Mutational analysis of an antibody Fv designed against a bacterial polyketide cyclase

A helical arginine stood out in the target site on this bacterial polyketide cyclase, lying beside a patch of leucine and proline side chains. The binder was an antibody Fv with a heavy chain (HC) and a light chain (LC).

Target sequence: MQMTKIINAPQERVWEILTDTRLWPLWGPSISAVDSPRRYLVTGLQGRVKTAVGLWLPFEITRFEAPDYWHWRVAGIPATGHRVTRRAAGGCELSFEFPLWAGPYALVCRRAAENIARLALEI

Starting design: VH: QVQLVQSGAEVKKPGSSVKVSCKASGGTLTGYFAHWVRQAPGQGLEWIGRIDTENGNTNYNQKFKGRATITADKSTSTAYMELSSLRSEDTAVYYCARTKRTPLQEPEYWGQGTLVTVSS VL: QIQLTQSPSSLSASVGDRVTITCSASSSVKYVYWYQQKPGKAPKAWIYYTRLLESGVPSRFSGSGSGTDYTLTISSLQPEDFATYYCQQSKNGIYTFGGGTKVEIK

Folding the sequences together gives this model.
Amino acid sequence: MQMTKIINAPQERVWEILTDTRLWPLWGPSISAVDSPRRYLVTGLQGRVKTAVGLWLPFEITRFEAPDYWHWRVAGIPATGHRVTRRAAGGCELSFEFPLWAGPYALVCRRAAENIARLALEI
Amino acid sequence: QVQLVQSGAEVKKPGSSVKVSCKASGGTLTGYFAHWVRQAPGQGLEWIGRIDTENGNTNYNQKFKGRATITADKSTSTAYMELSSLRSEDTAVYYCARTKRTPLQEPEYWGQGTLVTVSS
Amino acid sequence: QIQLTQSPSSLSASVGDRVTITCSASSSVKYVYWYQQKPGKAPKAWIYYTRLLESGVPSRFSGSGSGTDYTLTISSLQPEDFATYYCQQSKNGIYTFGGGTKVEIK
């Protein structure tokens, strides 16, 4: 399943917001804190995210294909994919990819995309 | 590792100008914001202004508008702050700092500080 | 241009005390940053985006607030927390700092 949002900001800016772990709590409504050995994503990066209810869960970056795609696993379970593509008409398109069994998570992804769009437009 | 190295301490007379430099080594200022912040003895931090090193655009604290000029030289990865019409209350340590050009403008690095003393 | 007023300007507290520092903006801002500065040193980033701790900052520190009113809290003061704390905002690319709060350990 996918949730897609058009963002009137450069693809590079949205990509930086997605890949900077310090920014995850600002846009990820299910993430209240991050404990990561590296600030920026690389394939195989492992760390922990704190959920909105205070529970720490391990994560691993399972695919990292700069400058437009990454995917991760949380608590050993395949989680979301994240894609940002440049639009010919200007701006970019942000997509969250998630498993079919996680359909209700589409609301969390929609909120995340809205937060990312807001951050990308603030300087 | 990036370091911001500032020019040495200066002693100036009232009414004169001072120009402080800030050079990046082990990294660059190009593509970042360079900020200037000062701190008078026993006082708090005071933001002077910033420059976008990519396009040359500046923003200033209103208190310093007309007296402060912030510039940058891409070829040398050096930012400058010039303060004119100096007064004794301009005696302070002047810091440069680098921030990303992203929505969260966290300071990555600070210079060591430059003491500017204004006295007759 | 937005002014930030910190309170108190200084305080003394014992090890283990809960300490709260406030930062009030003259008009609404979206978030603040907090810096720790020790004597003779440049400021260090401490809390970003109102509530998120910089790397290496102990979990006894927390930040909160919205609109015009923001706080930094130390839940159990330690001797190494002796420092001056500054809040800062960056709305519309214009930065302002609060006047600072000096924290002294009894």

All structures and binding effects were computed rather than measured. Numbering is sequential along each chain, and residues without an HC or LC label belong to the target. Each trial was built on and compared with the baseline, the best design up to that point.

Trial 1. HC P103D replaced a CDR-H3 proline that rested against target L119 and E122. LC Y48K replaced a framework tyrosine that lay against R22, the helical arginine, and hydrogen-bonded to its backbone. The predicted effect on binding was strongly unfavorable. No reliable complex was obtained, possibly because the mutations put a carboxylate beside a leucine and a positive charge beside an arginine.

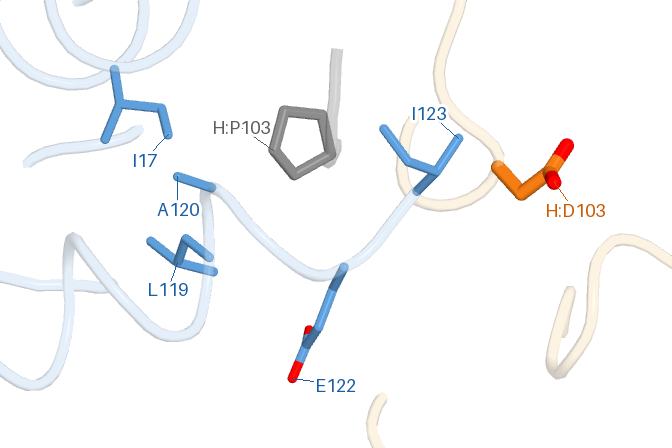
HC P103D overlaid on the baseline pose near target L119, E122 and I123, with the old side chain in gray, the new one in orange and target residues in blue. In every panel, a dashed line is a polar contact in that particular model; some don't hold up in repeat predictions, and the text doesn't count them.

Trial 2. HC L104M, LC Y48F and LC E54Y altered, respectively, a contact with target L26, the tyrosine against R22 and a salt bridge to R22. Predicted binding strength was far lower than for the baseline. The pose was uncertain, but losing both a hydroxyl and a carboxylate around R22 may have contributed.

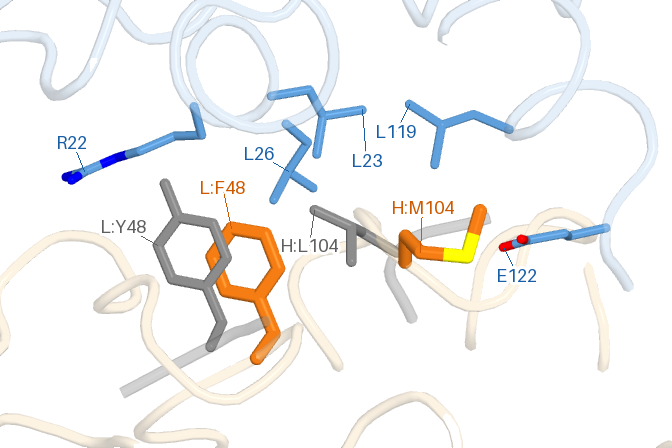
HC L104M and LC Y48F with target R22, L23 and L26.

Trial 3. HC K100E was paired with HC P103I. The lysine had formed a salt bridge with target E16 and packed and hydrogen-bonded with Y40, while lying near the like charge of R39; the proline had touched L119 and E122. The complex was predicted to be tighter, and the variant became the baseline. HC E100 formed a salt bridge with R39 and kept a hydrogen bond to Y40, while HC I103 nestled against L23, L119 and I123. The pose shifted, breaking the LC K30 salt bridge to E122 and the LC R51 hydrogen bond to the S32 backbone. Relieved repulsion and better hydrophobic packing plausibly outweighed these losses, although neither mutation was tested alone.

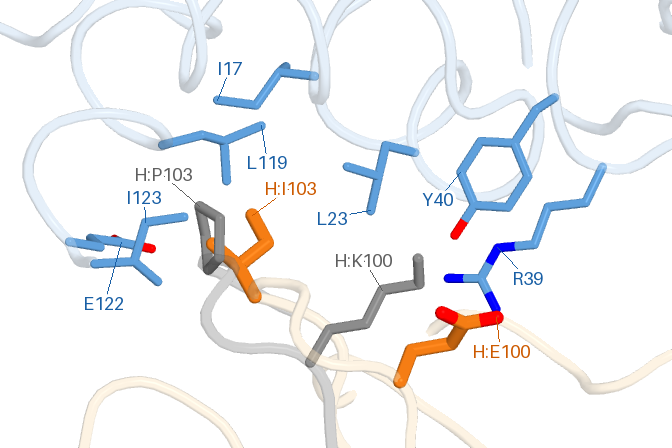
HC P103I and HC K100E with target L23, R39, Y40, L119 and I123.

Trial 4. HC I103F enlarged the residue against target L23, L119 and I123, and LC Y48V shortened the one against R22. Relative to the baseline, the pair made the modelled interaction much weaker. The binder could not be placed reliably. Phenylalanine may have crowded the hydrophobic patch, and valine offered neither the reach nor the hydroxyl of tyrosine.

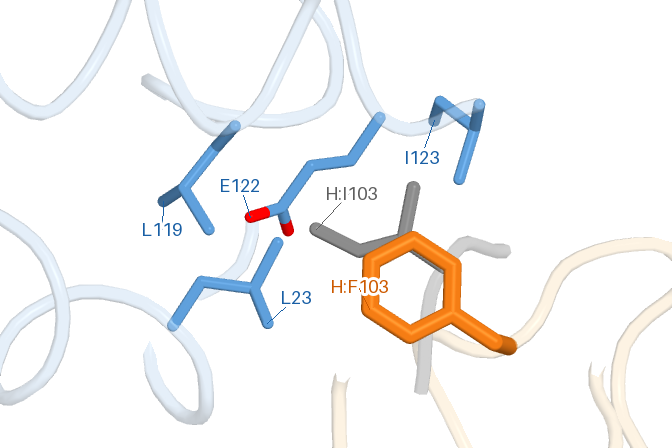
HC I103F overlaid on the baseline pose, with target L23, L119 and I123.

Trial 5. HC L104I changed a leucine that now lay against target R22 and L23, and LC Y48R replaced the tyrosine bonded to the R22 backbone. Computed binding was much lower, and no dependable pose emerged. The β-branched isoleucine may have fitted poorly, or the new arginine may have repelled R22.

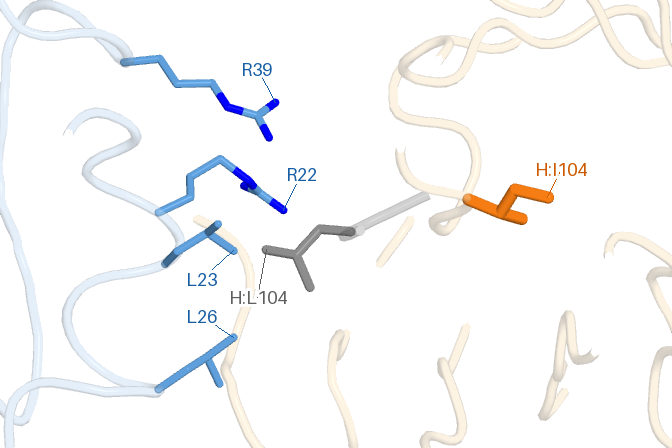
HC L104I overlaid on the baseline pose, with target R22, L23 and L26.

Trial 6. HC E100D and HC E108D shortened two glutamates salt-bridged to target R39, the former also bonded to Y40, while LC Y48H changed the ring against R22. The prediction for binding was strongly unfavorable, and the geometry was unresolved. Both acids kept their charge, so reduced reach, there or at the histidine, was a possible cause.

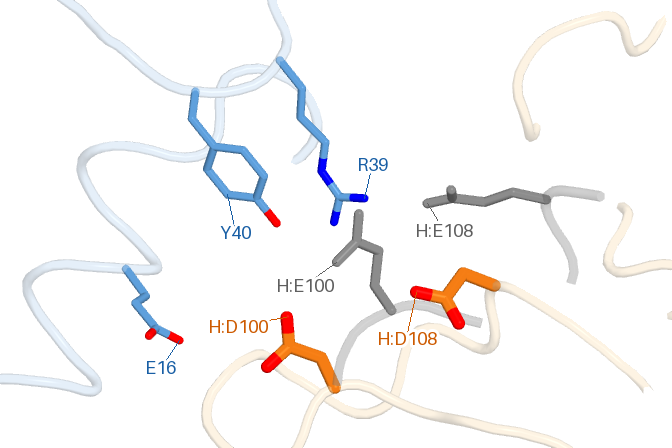
HC E100D and HC E108D with target E16, R39 and Y40.

Trial 7. HC R101N and LC Y31R replaced residues that only grazed target E16 and E122, respectively, and HC L104S replaced the leucine against R22 and L23. Predicted binding strength fell below that of the baseline. New contacts could not be assigned, but a small polar serine probably could not reproduce the leucine's packing.

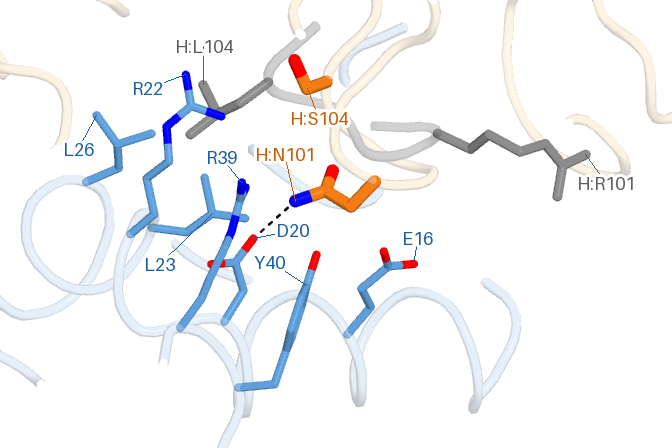
HC R101N and HC L104S with target E16, R22 and L23.

Trial 8. HC E106R and HC E108D altered the salt-bridge partners of target R22 and R39, respectively, and LC L52K replaced a leucine covering P25 and L26. The complex was predicted to be far looser than the baseline, with no trustworthy pose. Charge reversal beside R22 and a lysine on a nonpolar surface were both plausible liabilities.

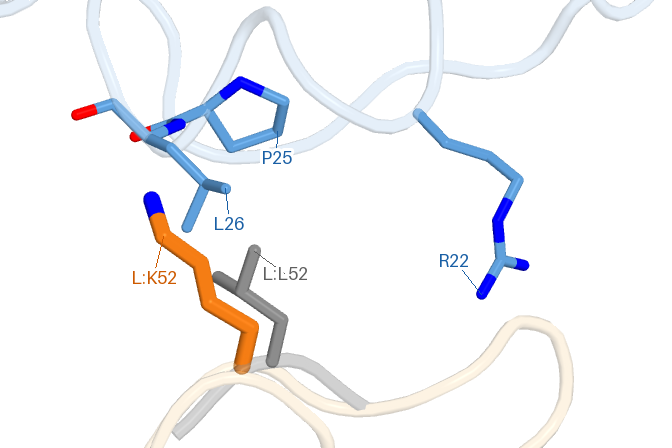
LC L52K overlaid on the baseline pose, with target R22, P25 and L26.

Trial 9. HC F33Y, HC R101K and HC T102S were introduced together. The phenylalanine had no persistent target contact, the arginine brushed E16, and the threonine packed against it. The mutations made the modelled interaction stronger and were carried forward. HC S102 hydrogen-bonded to R39, the other two positions gained no contacts, and HC I103 lost touch with L119. The new bond may have helped, but its contribution was not isolated.

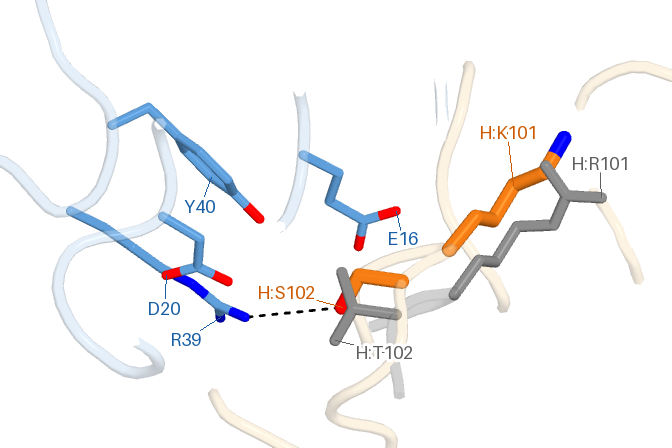
HC T102S and HC R101K with target E16, R39 and Y40.

Trial 10. HC S102A removed the hydroxyl bonded to target R39, HC L104G removed the side chain against R22 and L23, and LC K30S replaced a lysine in marginal contact with E122. Predicted binding dropped sharply, and the binder had no well-defined placement. Lost packing and a more flexible CDR-H3 may have compounded the missing hydrogen bond.

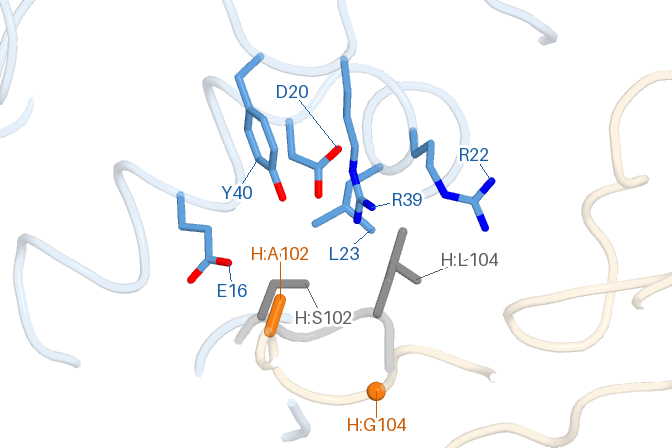
HC S102A and HC L104G with target R22, L23 and R39.

Trial 11. HC A34V and LC Y31A changed residues in CDR-H1 and CDR-L1, neither of which consistently touched the target. The predicted effect on binding was favorable, and the variant became the baseline. The new side chains made no stable target contact either, leaving the gain unexplained.

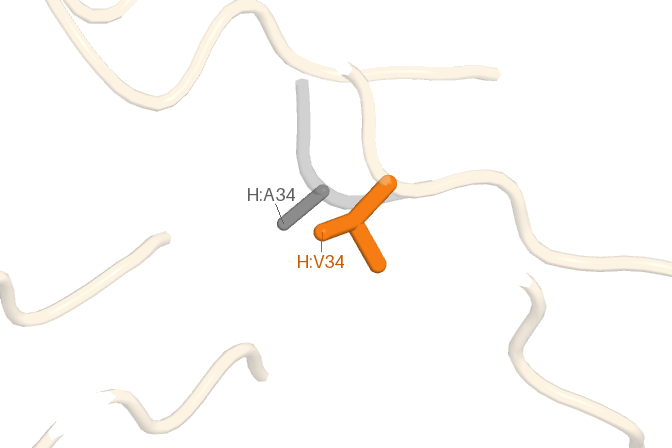
HC A34V, with no target residue close enough to be drawn.

Trial 12. HC E100Q neutralized a glutamate that lay against target R39 and Y40 and hydrogen-bonded to the latter. HC E106D shortened a salt-bridge partner of R22, and LC Y48D replaced the tyrosine against that arginine. Computed binding strength was lower than for the baseline. HC D106 formed salt bridges with both R22 and R39, but HC Q100 and LC D48 only skimmed Y40 and R22, respectively. Elsewhere, some contacts formed, while HC S102 released R39 and LC L52 left P25. The added charge pairing apparently did not compensate for the lost packing and hydrogen bonds.

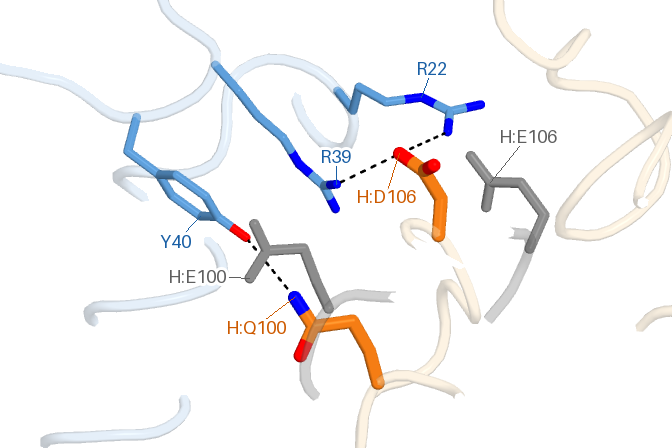
HC E106D and HC E100Q with target R22, R39 and Y40.

Trial 13. HC E54S, HC P107L and LC S90G changed residues in CDR-H2, CDR-H3 and CDR-L3 that had no sustained target contact. The complex was predicted to be tighter, and all three were retained. None of the new residues engaged the target steadily. HC I103 regained L119 while leaving I17, and LC K30 settled against E122, whereas HC E100 and HC S102 lost contacts with R39. An indirect change in loop shape was possible, but the contacts gave no clear explanation.

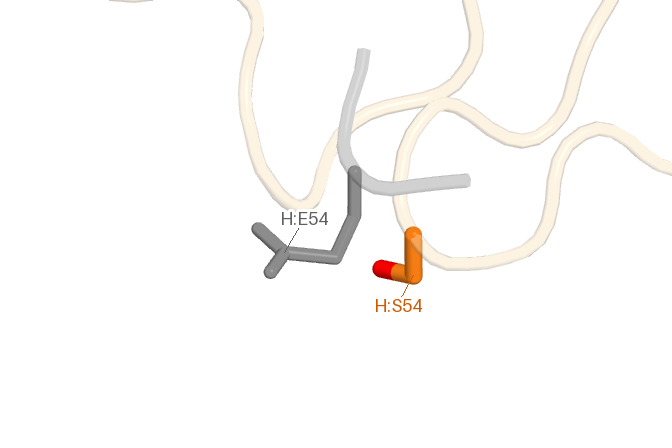
HC E54S, with no target residue near enough to be shown.

Trial 14. HC E100Y, LC Y48R and LC L52I replaced, respectively, the glutamate bonded to target Y40, the tyrosine against R22 and the leucine over P25 and L26. Relative to the baseline, they made the predicted interaction much weaker. HC Y100 lay against R39 and Y40 without the hydrogen bond, and LC I52 preserved the leucine's contacts. LC R48 kept the packing and backbone bond to R22 but brought a like charge close to it, and R22 exchanged its salt bridge with LC E54 for one with HC E108. Repulsion and the lost Y40 bond were the likeliest causes.

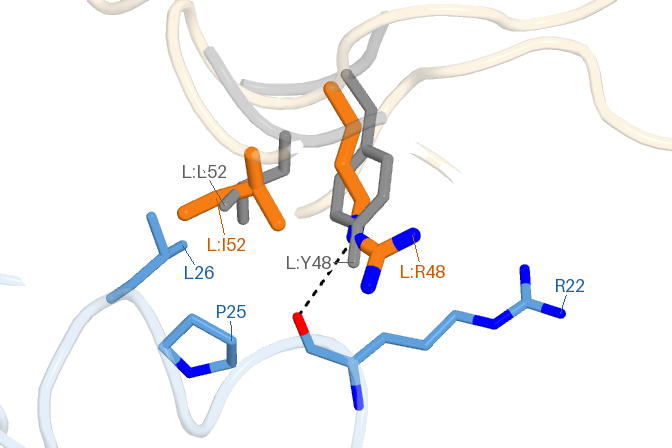
LC L52I and LC Y48R with target R22, P25 and L26.

The best design came from trial 13 and combined the mutations of trials 3, 9, 11 and 13. It was predicted to bind far better than the starting design, and its interface was modelled with confidence.

Final design: VH: QVQLVQSGAEVKKPGSSVKVSCKASGGTLTGYYVHWVRQAPGQGLEWIGRIDTSNGNTNYNQKFKGRATITADKSTSTAYMELSSLRSEDTAVYYCARTEKSILQELEYWGQGTLVTVSS VL: QIQLTQSPSSLSASVGDRVTITCSASSSVKAVYWYQQKPGKAPKAWIYYTRLLESGVPSRFSGSGSGTDYTLTISSLQPEDFATYYCQQGKNGIYTFGGGTKVEIK

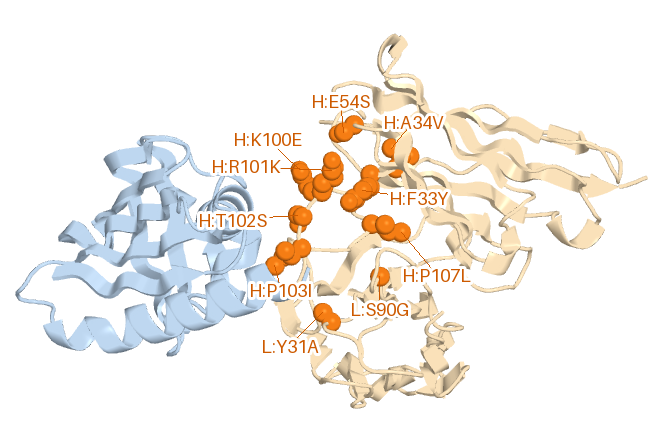
The whole final complex, with the target in pale blue, the binder in pale orange and side chains that differ from the start as orange spheres.

Overall, the predictions favored acidic side chains around the target's arginines: glutamates at HC 106 and LC 54 for R22, at HC 108 for R39, and at HC 100 to hydrogen-bond with the neighboring Y40. They also favored tyrosine at LC 48, against the side chain and backbone of R22. Every variant lacking it fared worse, although each carried other mutations.

The nonpolar surface was best matched by isoleucine at HC 103 against L23, L119 and I123, leucine at HC 104 against L23, and leucine at LC 52 against P25 and L26, with LC Y49 spanning L26 and E122. Subject to the same caveat about combined mutations, the predictions argued against positive charge near R22 or R39, shortened glutamates, charged residues on the hydrophobic patches, an aromatic ring at HC 103 and replacement of HC L104.